# Side-chain swaps in a minibinder for an ImmA/IrrE family metallo-endopeptidase

Target, an ImmA/IrrE family metallo-endopeptidase sequence from an unclassified Cytobacillus: MSPYEILLSEYEQSIHIKETNLDYDLKGLYHDGKILIDKSITEVNKYCILAEEIGHHFKTVGVIVKQNTLNDIKQENRGREWGYNKIFSLEQLIEAKEAGCLTKYEVIDFLNITEEFYEETIQFYFNKYGKYVHTDNHTIYFEPLNIVRNRDING

Starting binder: GLRAIVDELYEQLKGAKSIVTENRFFRLRRIFRVAVFALTEAEELGSEEYEAKLRRAIRIYRRVYRTAMAKAAAGDDSNNDYDPEADELLR

Predicted structure:
């Protein structure tokens, strides 16, 4: 099963997910417990879009049209962050490094994501953590992406 | 429902008189996406009345949004993004 098919199977019992034609060059839409995915895009793209729309299901209020929303940027970021943590987490970056991925394109292939999703997620992590973040055993640099083991850093 | 989405779209068209803040850009984009979602459902149900209303509202939103984005990019804070079609819909 593809990463897309696995993600679909995990959530299809709780979220109504449908592939259909979408106008205005839109790739995915979420409203009130329903996700629409444009059927004409690549499966890798569908995977990234589905992760984002599931994030909106869990993190976004379903009646946005009617709300006087004061923190629209916050709600959008919460939904996007869910998707990043689901399919492009810091832990998955470390897994890619430990599997021998060295370049951006090796990471993209390892995680089964689009270049666009990669760039958005890296920018999000840079805005959140700054130039780098320390984990227990690794340091992750975001511009450019570089993951090093902490014991390999000379003092 | 569809009617509530259309009514909210028309209400939001009133607010495009000045440089759109970052938060307002996100809200307009989210409302547009909900409107296209509603249009997709109206098309599947064969509801020609709501299809027409939603297509018109979406066209107006896109024009107002594009004008506001172009002004923001140019540093123009002029109050000339009035849209007579949008104003007519809100009466």
């Amino acid at each position: 099963m593809s990463p897309y098919e696995i993600l679909l199977s995990e959530y299809e019992q709780s979220i109504h997910i449908k592939e259909t034609n979408l106008d205005y060059d839109l790739k995915g839409l979420y409203h009130d417990g329903k996700i629409l995915i444009d059927k004409s895009i690549t499966e890798v793209n569908k995977y990234c879009i589905l992760a984002e729309e599931i994030g909106h299901h869990f993190k976004t209020v379903g009646v946005i049209v009617k709300q006087n929303t004061l923190n629209d940027i916050k709600q959008e970021n919460r939904g996007r962050e869910w998707g990043y943590n689901k399919i492009f987490s810091l832990e998955q970056l470390i897994e890619a490094k430990e599997a021998g991925c060295l370049t951006k394109y090796e990471v993209i292939d390892f995680l089964n994501i689009t270049e666009e999703f990669y760039e958005e997620t890296i920018q999000f992590y840079f805005n959140k953590y700054g130039k780098y973040v320390h984990t227990d055993n690794h340091t992750i640099y975001f511009e450019p992406l570089n993951i090093v083991r902490n014991r390999d850093i000379n003092g | 429902g569809l009617r509530a989405i259309v009514d909210e779209l028309y209400e939001q068209l009133k607010g495009a008189k000045s440089i759109v803040t970052e938060n307002r850009f996100f809200r307009l984009r989210r409302i547009f996406r909900v409107a296209v979602f509603a249009l997709t459902e109206a098309e599947e149900l064969g509801s020609e009345e709501y299809e027409a209303k939603l297509r018109r509202a979406i066209r107006i939103y896109r024009r107002v949004y594009r004008t506001a984005m172009a002004k923001a990019a140019a540093g123009d804070d002029s109050n000339n993004d009035y849209d007579p079609e949008a104003d007519e819909l809100l009466r």

All structures and effects on binding were computed from predicted interfaces, not measured.

## Trial 1: E22→G, V36→E

The predicted affinity with E22→G and V36→E trailed far behind that of the starting design, the first reference. On binder helix 2, E22 had touched target I73, and V36 had nestled against target Y24, L26 and L29. The variant could not be reliably placed. Burying a charge in that greasy patch was a plausible cause, though glycine may also have destabilized the helix.

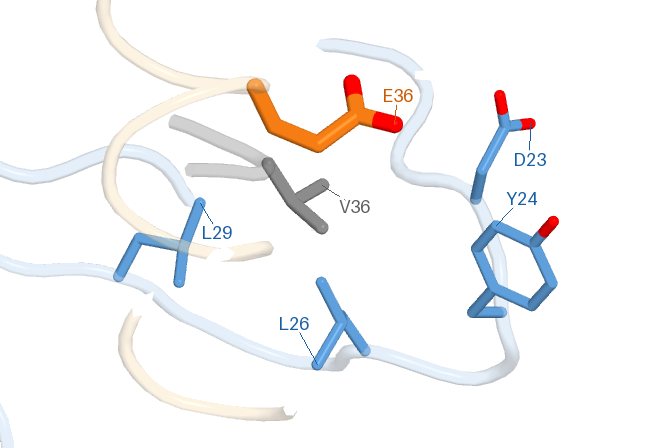
V36→E beside target D23, Y24, L26 and L29, with the old side chain gray, the new one orange and target residues blue. Dashes in these pictures mark polar contacts in a single prediction; some don't hold up in repeat predictions, and the text doesn't count them.

## Trial 2: R33→M, E41→H

R33→M with E41→H was very harmful to predicted binding. Binder R33 had formed a salt bridge with target E53 and a hydrogen bond to the target's G28 backbone, while binder E41 had paired with target K34. Both swaps removed a complementary charge, and no dependable binding position emerged.

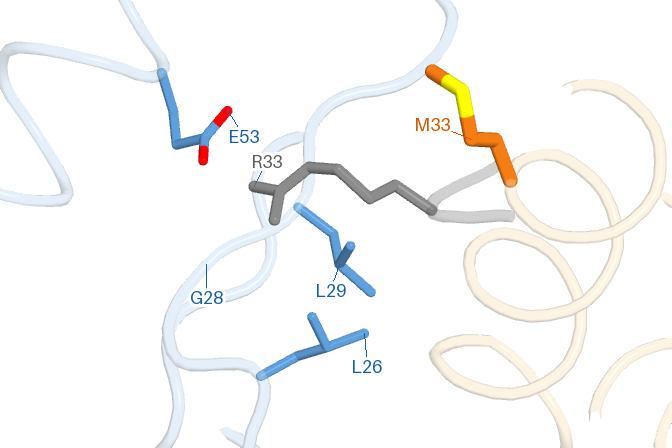
R33→M, laid onto the earlier pose, near target L26, G28, L29 and E53.

## Trial 3: E22→P, F26→V

With E22→P and F26→V, the binder's modelled hold tightened, and this variant became the reference. P22 only grazed target I73, and V26 kept phenylalanine's contacts with target D72 and I73 but not E76. Binder N23 gained a hydrogen bond and R27 a salt bridge, both to target D72. The smaller valine may have let the helices settle together, though proline's share could not be separated.

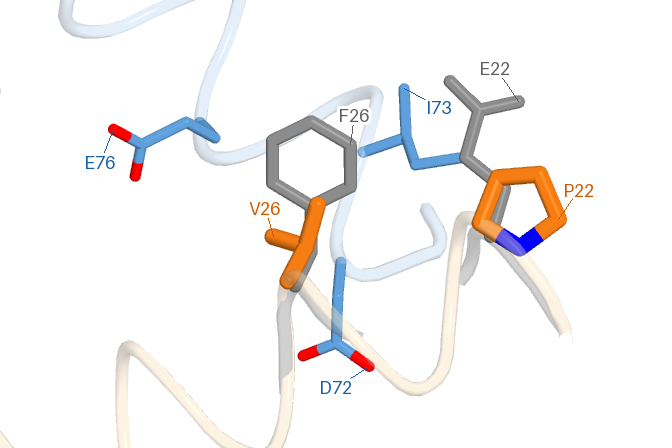
F26→V and E22→P near target D72, I73 and E76.

## Trial 4: P22→V, F32→L

All told, the P22→V, F32→L variant was predicted to bind far more weakly. Binder P22 had scarcely met the target, whereas F32 had rested on target loop residues Y24 and L26. The new arrangement was too uncertain to read, but leucine may have covered that loop less well than an aromatic ring.

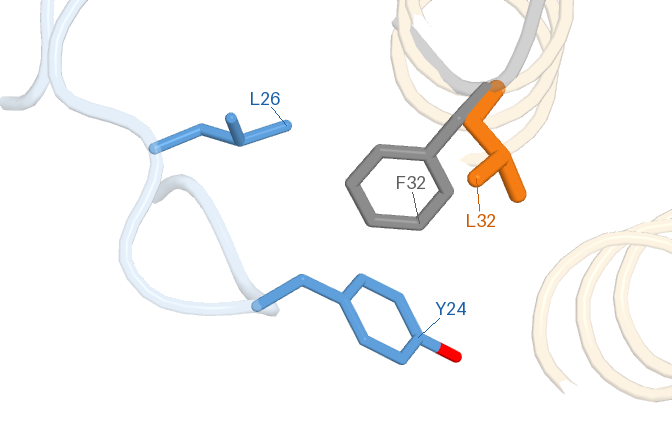
F32→L beside target Y24 and L26.

## Trial 5: F32→L, L39→R

The computed affinity with F32→L and L39→R fell far below the reference's, again without a credible pose. Binder L39 had brushed target Y24, so arginine brought a charge to the edge of the hydrophobic patch. The repeated setback cast suspicion on F32→L, although it was never tested alone.

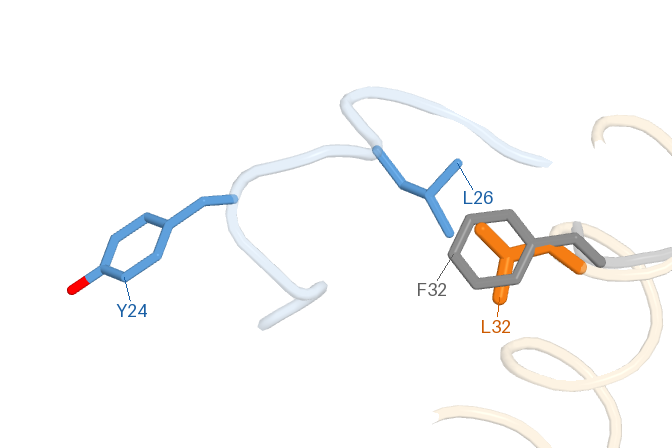
F32→L with target Y24 and L26.

## Trial 6: P22→F, R30→T, F37→N, I58→W

Combining P22→F, R30→T, F37→N and I58→W severely harmed predicted binding. Binder F37 had spanned target strand residues L29, Y30, H31, K34 and L36, whereas N37 reached only L29 and the Y30 backbone. T30 lost arginine's hydrogen bond to target Q75, and W58 lost isoleucine's contact with target Y24. The binder docked differently, with F22 against target E120 and Q123, so no single swap could be blamed.

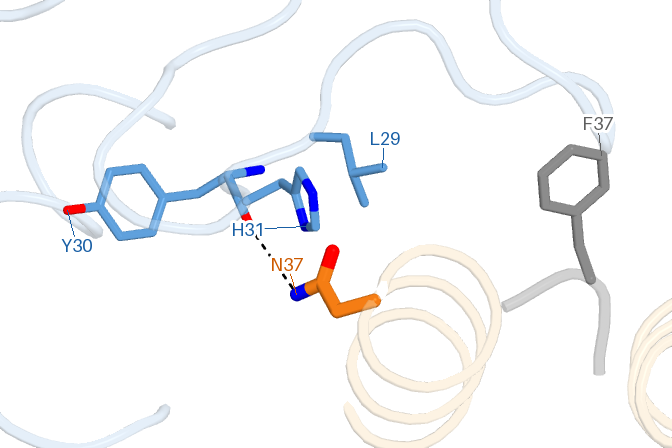
F37→N, with the old binder laid onto the new pose, near target L29, Y30 and H31.

## Trial 7: R27→Y, K53→M

With R27→Y and K53→M, the predicted grip strengthened, giving a new reference. Y27 still lay against target D72 without arginine's salt bridge, while M53 on binder helix 3 reached target H31, which lysine had not. The pose shifted and helix 1 engaged the target loop: binder R3 paired with target D23, and binder V6 and D7 met target Y24. These gains may have outweighed the lost bonds, including binder N23 to target D72 and binder R29 to target E76.

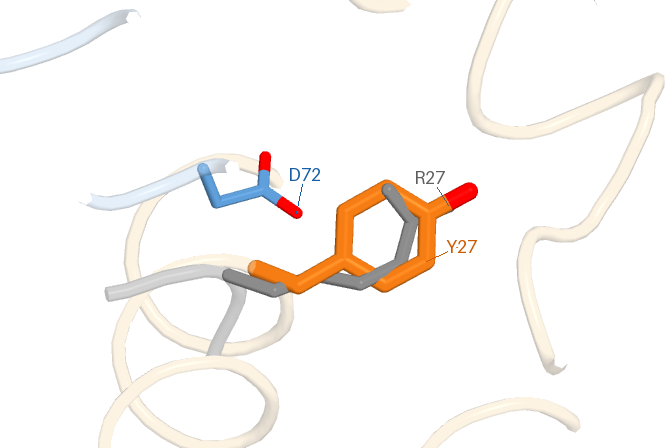
R27→Y beside target D72.

## Trial 8: V26→F, R29→K, V34→L, E41→M

The variant with V26→F, R29→K, V34→L and E41→M bound much more weakly in the prediction. F26 regained target E76, K29 escaped arginine's proximity to positively charged target R80, and L34 met target H31 more fully. However, M41 gave up glutamate's salt bridge, by then with target K18. The binder also moved, breaking helix 1's contacts with target D23 and Y24, which probably outweighed the local gains.

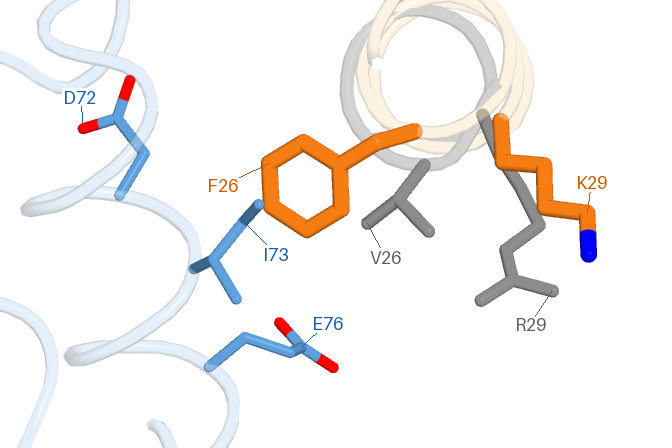
V26→F and R29→K near target D72, I73 and E76.

## Trial 9: A38→F, R55→K

The expected affinity with A38→F and R55→K roughly equalled that of the reference, which stayed. F38 reached target H31, as alanine had not, but binder M53 lost that contact, suggesting an even exchange. Neither residue at binder position 55 steadily touched the target.

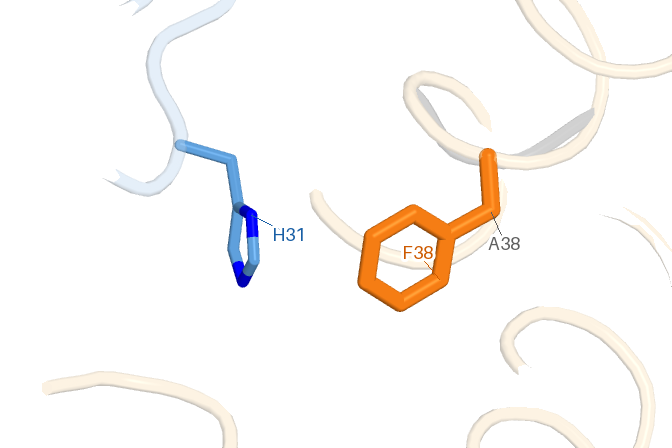
A38→F beside target H31.

## Trial 10: Y27→R, A38→F, E48→K, D77→N

For predicted binding, Y27→R, A38→F, E48→K and D77→N were jointly beneficial, and all entered the reference. R27 restored the salt bridge to target D72, and binder N23 regained its hydrogen bond there. F38 again displaced binder M53 as the partner of target H31, while binder positions 48 and 77 stayed clear of the interface. Since A38→F had accompanied no gain before, recovering the D72 bonds with helix 1 still engaged seemed the likeliest explanation.

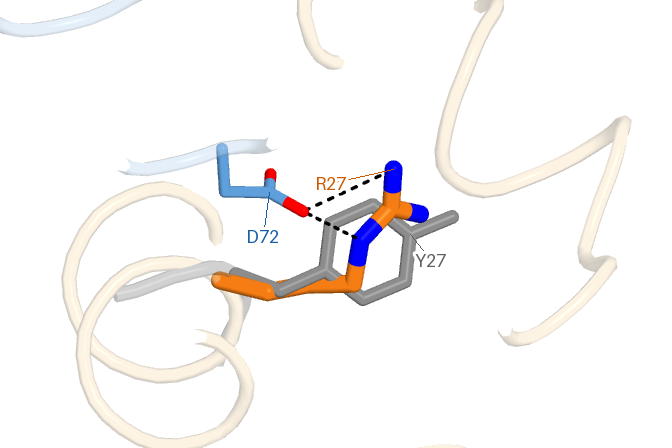
Y27→R beside target D72.

## Trial 11: N23→V, R91→L

With N23→V and R91→L, the computed hold loosened sharply. Binder N23 had hydrogen-bonded to target D72 and to the backbone of D72 and I73. Valine, lacking a polar side chain, merely leaned on target T69 and I73, and the binder shifted, losing helix 1 contacts. Terminal R91 had only skimmed target T60, making N23→V the stronger suspect.

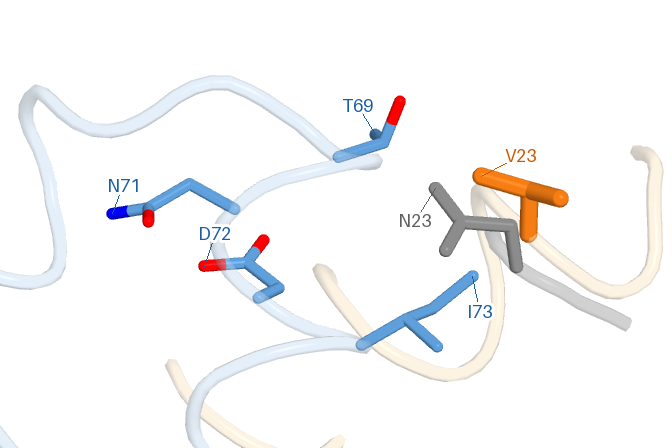
N23→V among target T69, N71, D72 and I73.

## Trial 12: Y10→M, R27→V, V34→M, L45→M

Overall, the Y10→M, R27→V, V34→M, L45→M variant was predicted to bind far less strongly. M10 lost tyrosine's contact with target Y24, and V27 could not pair with target D72. Binder positions 34 and 45 were marginal before and after. The pose slid and helix 1 lost further contacts with the target loop, consistent with both ends of the interface weakening.

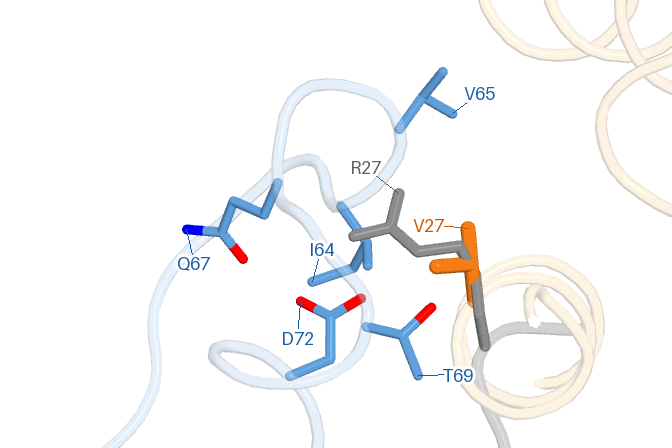
R27→V near target I64, V65, Q67, T69 and D72.

## Trial 13: D7→M, R27→Y, F38→S, E44→V

The modelled affinity with D7→M, R27→Y, F38→S and E44→V trailed the reference's. M7 touched target Y24 without aspartate's hydrogen bond. Y27 gave up the salt bridge to target D72, and binder N23's bond there also disappeared. V44 lost glutamate's bonds to target K18 and T20, and S38 left target H31 to binder M53. The accumulated polar losses probably explained the decline.

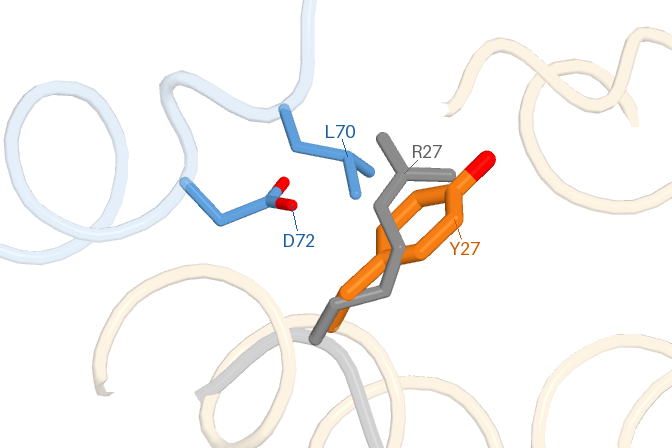
R27→Y near target L70 and D72.

## Trial 14: Y10→F, R27→K, R29→K, E41→M

Together, Y10→F, R27→K, R29→K and E41→M were essentially inconsequential for predicted binding, and the reference stood. F10 preserved the ring against target Y24, and K27 the salt bridge to target D72. M41 lost the pairing with target K18 but still touched target L36. Relief of the repulsion between binder position 29 and target R80 may have offset that loss.

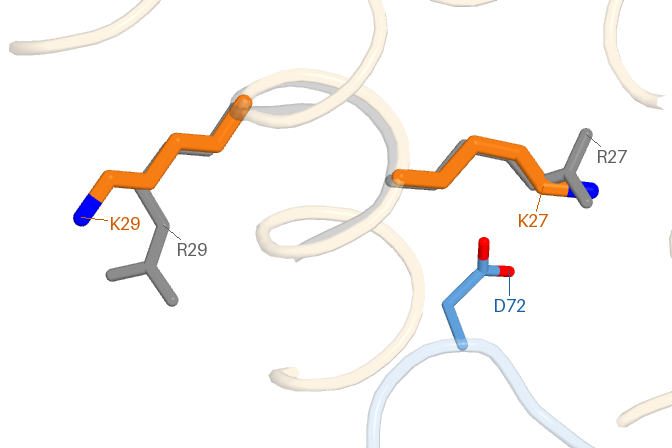
R27→K and R29→K near target D72.

## Trial 15: R27→K, E41→V

With R27→K and E41→V, the predicted hold slackened greatly. K27 again paired with target D72, and V41 touched target L36 without bridging to K18. The binder shifted, and helix 1 lost its contacts with target D23 and Y24. Lysine's earlier tolerance pointed toward the short, branched valine, but local contacts did not explain the contrast with methionine.

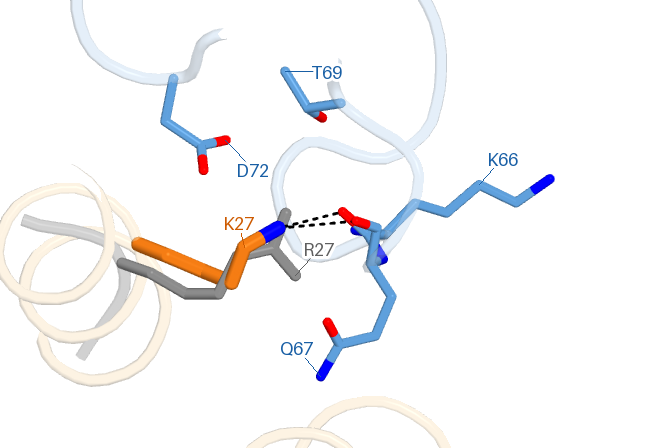
R27→K near target K66, Q67, T69 and D72.

## Trial 16: R3→W, R33→I, V34→H, F37→Y

Taken as a whole, the R3→W, R33→I, V34→H, F37→Y variant was computed to bind more weakly. W3 traded the salt bridge with target D23 for packing on D23 and Y24. I33 kept target L29 but lost arginine's bonds to target G28 and E53, and Y37 no longer reached target Y30 or K34. H34's fuller contact with target H31 apparently did not compensate.

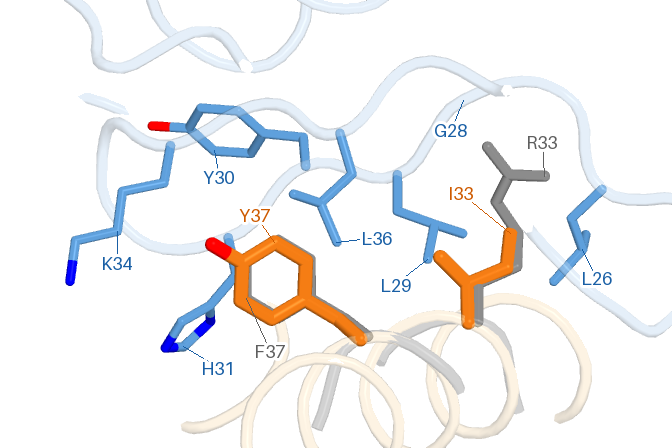
F37→Y and R33→I among target L26, G28, L29, Y30, H31, K34 and L36.

## Final design and interface preferences

The best design came from trial 10 and was predicted to bind far better than the start, with a confidently modelled interface. It carried E22→P, F26→V, A38→F, E48→K, K53→M and D77→N, with position 27 back to arginine.

Final binder: GLRAIVDELYEQLKGAKSIVTPNRFVRLRRIFRVAVFFLTEAEELGSKEYEAMLRRAIRIYRRVYRTAMAKAAAGDNSNNDYDPEADELLR

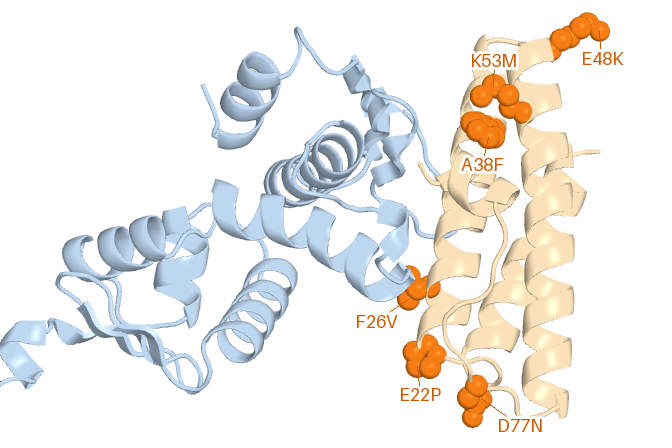
The final complex, target pale blue and binder pale orange, with side chains that differ from the start as orange spheres.

The predictions favored a hydrophobic center on binder helix 2: F32 and V36 against the target's Y24 loop, and F37 across its strands. Around it, they favored binder R33 reaching target E53 and G28, and glutamates at 41 and 44 facing target K18, though methionine at 41 was tolerated in one combination. At target D72, the preferred arrangement had binder N23 for hydrogen bonds, a compact V26, R30, and arginine or lysine at 27. Tyrosine at 27 accompanied a gain when helix 1 first engaged. On that helix, R3 complemented target D23, while V6, D7 and an aromatic residue at 10 met target Y24.

The predictions argued against charging the hydrophobic center, shrinking its aromatic residues, replacing bonding polar side chains with valine or isoleucine, and pulling helix 1 off the target loop. Because the swaps always came in groups, each single-position preference remained an inference.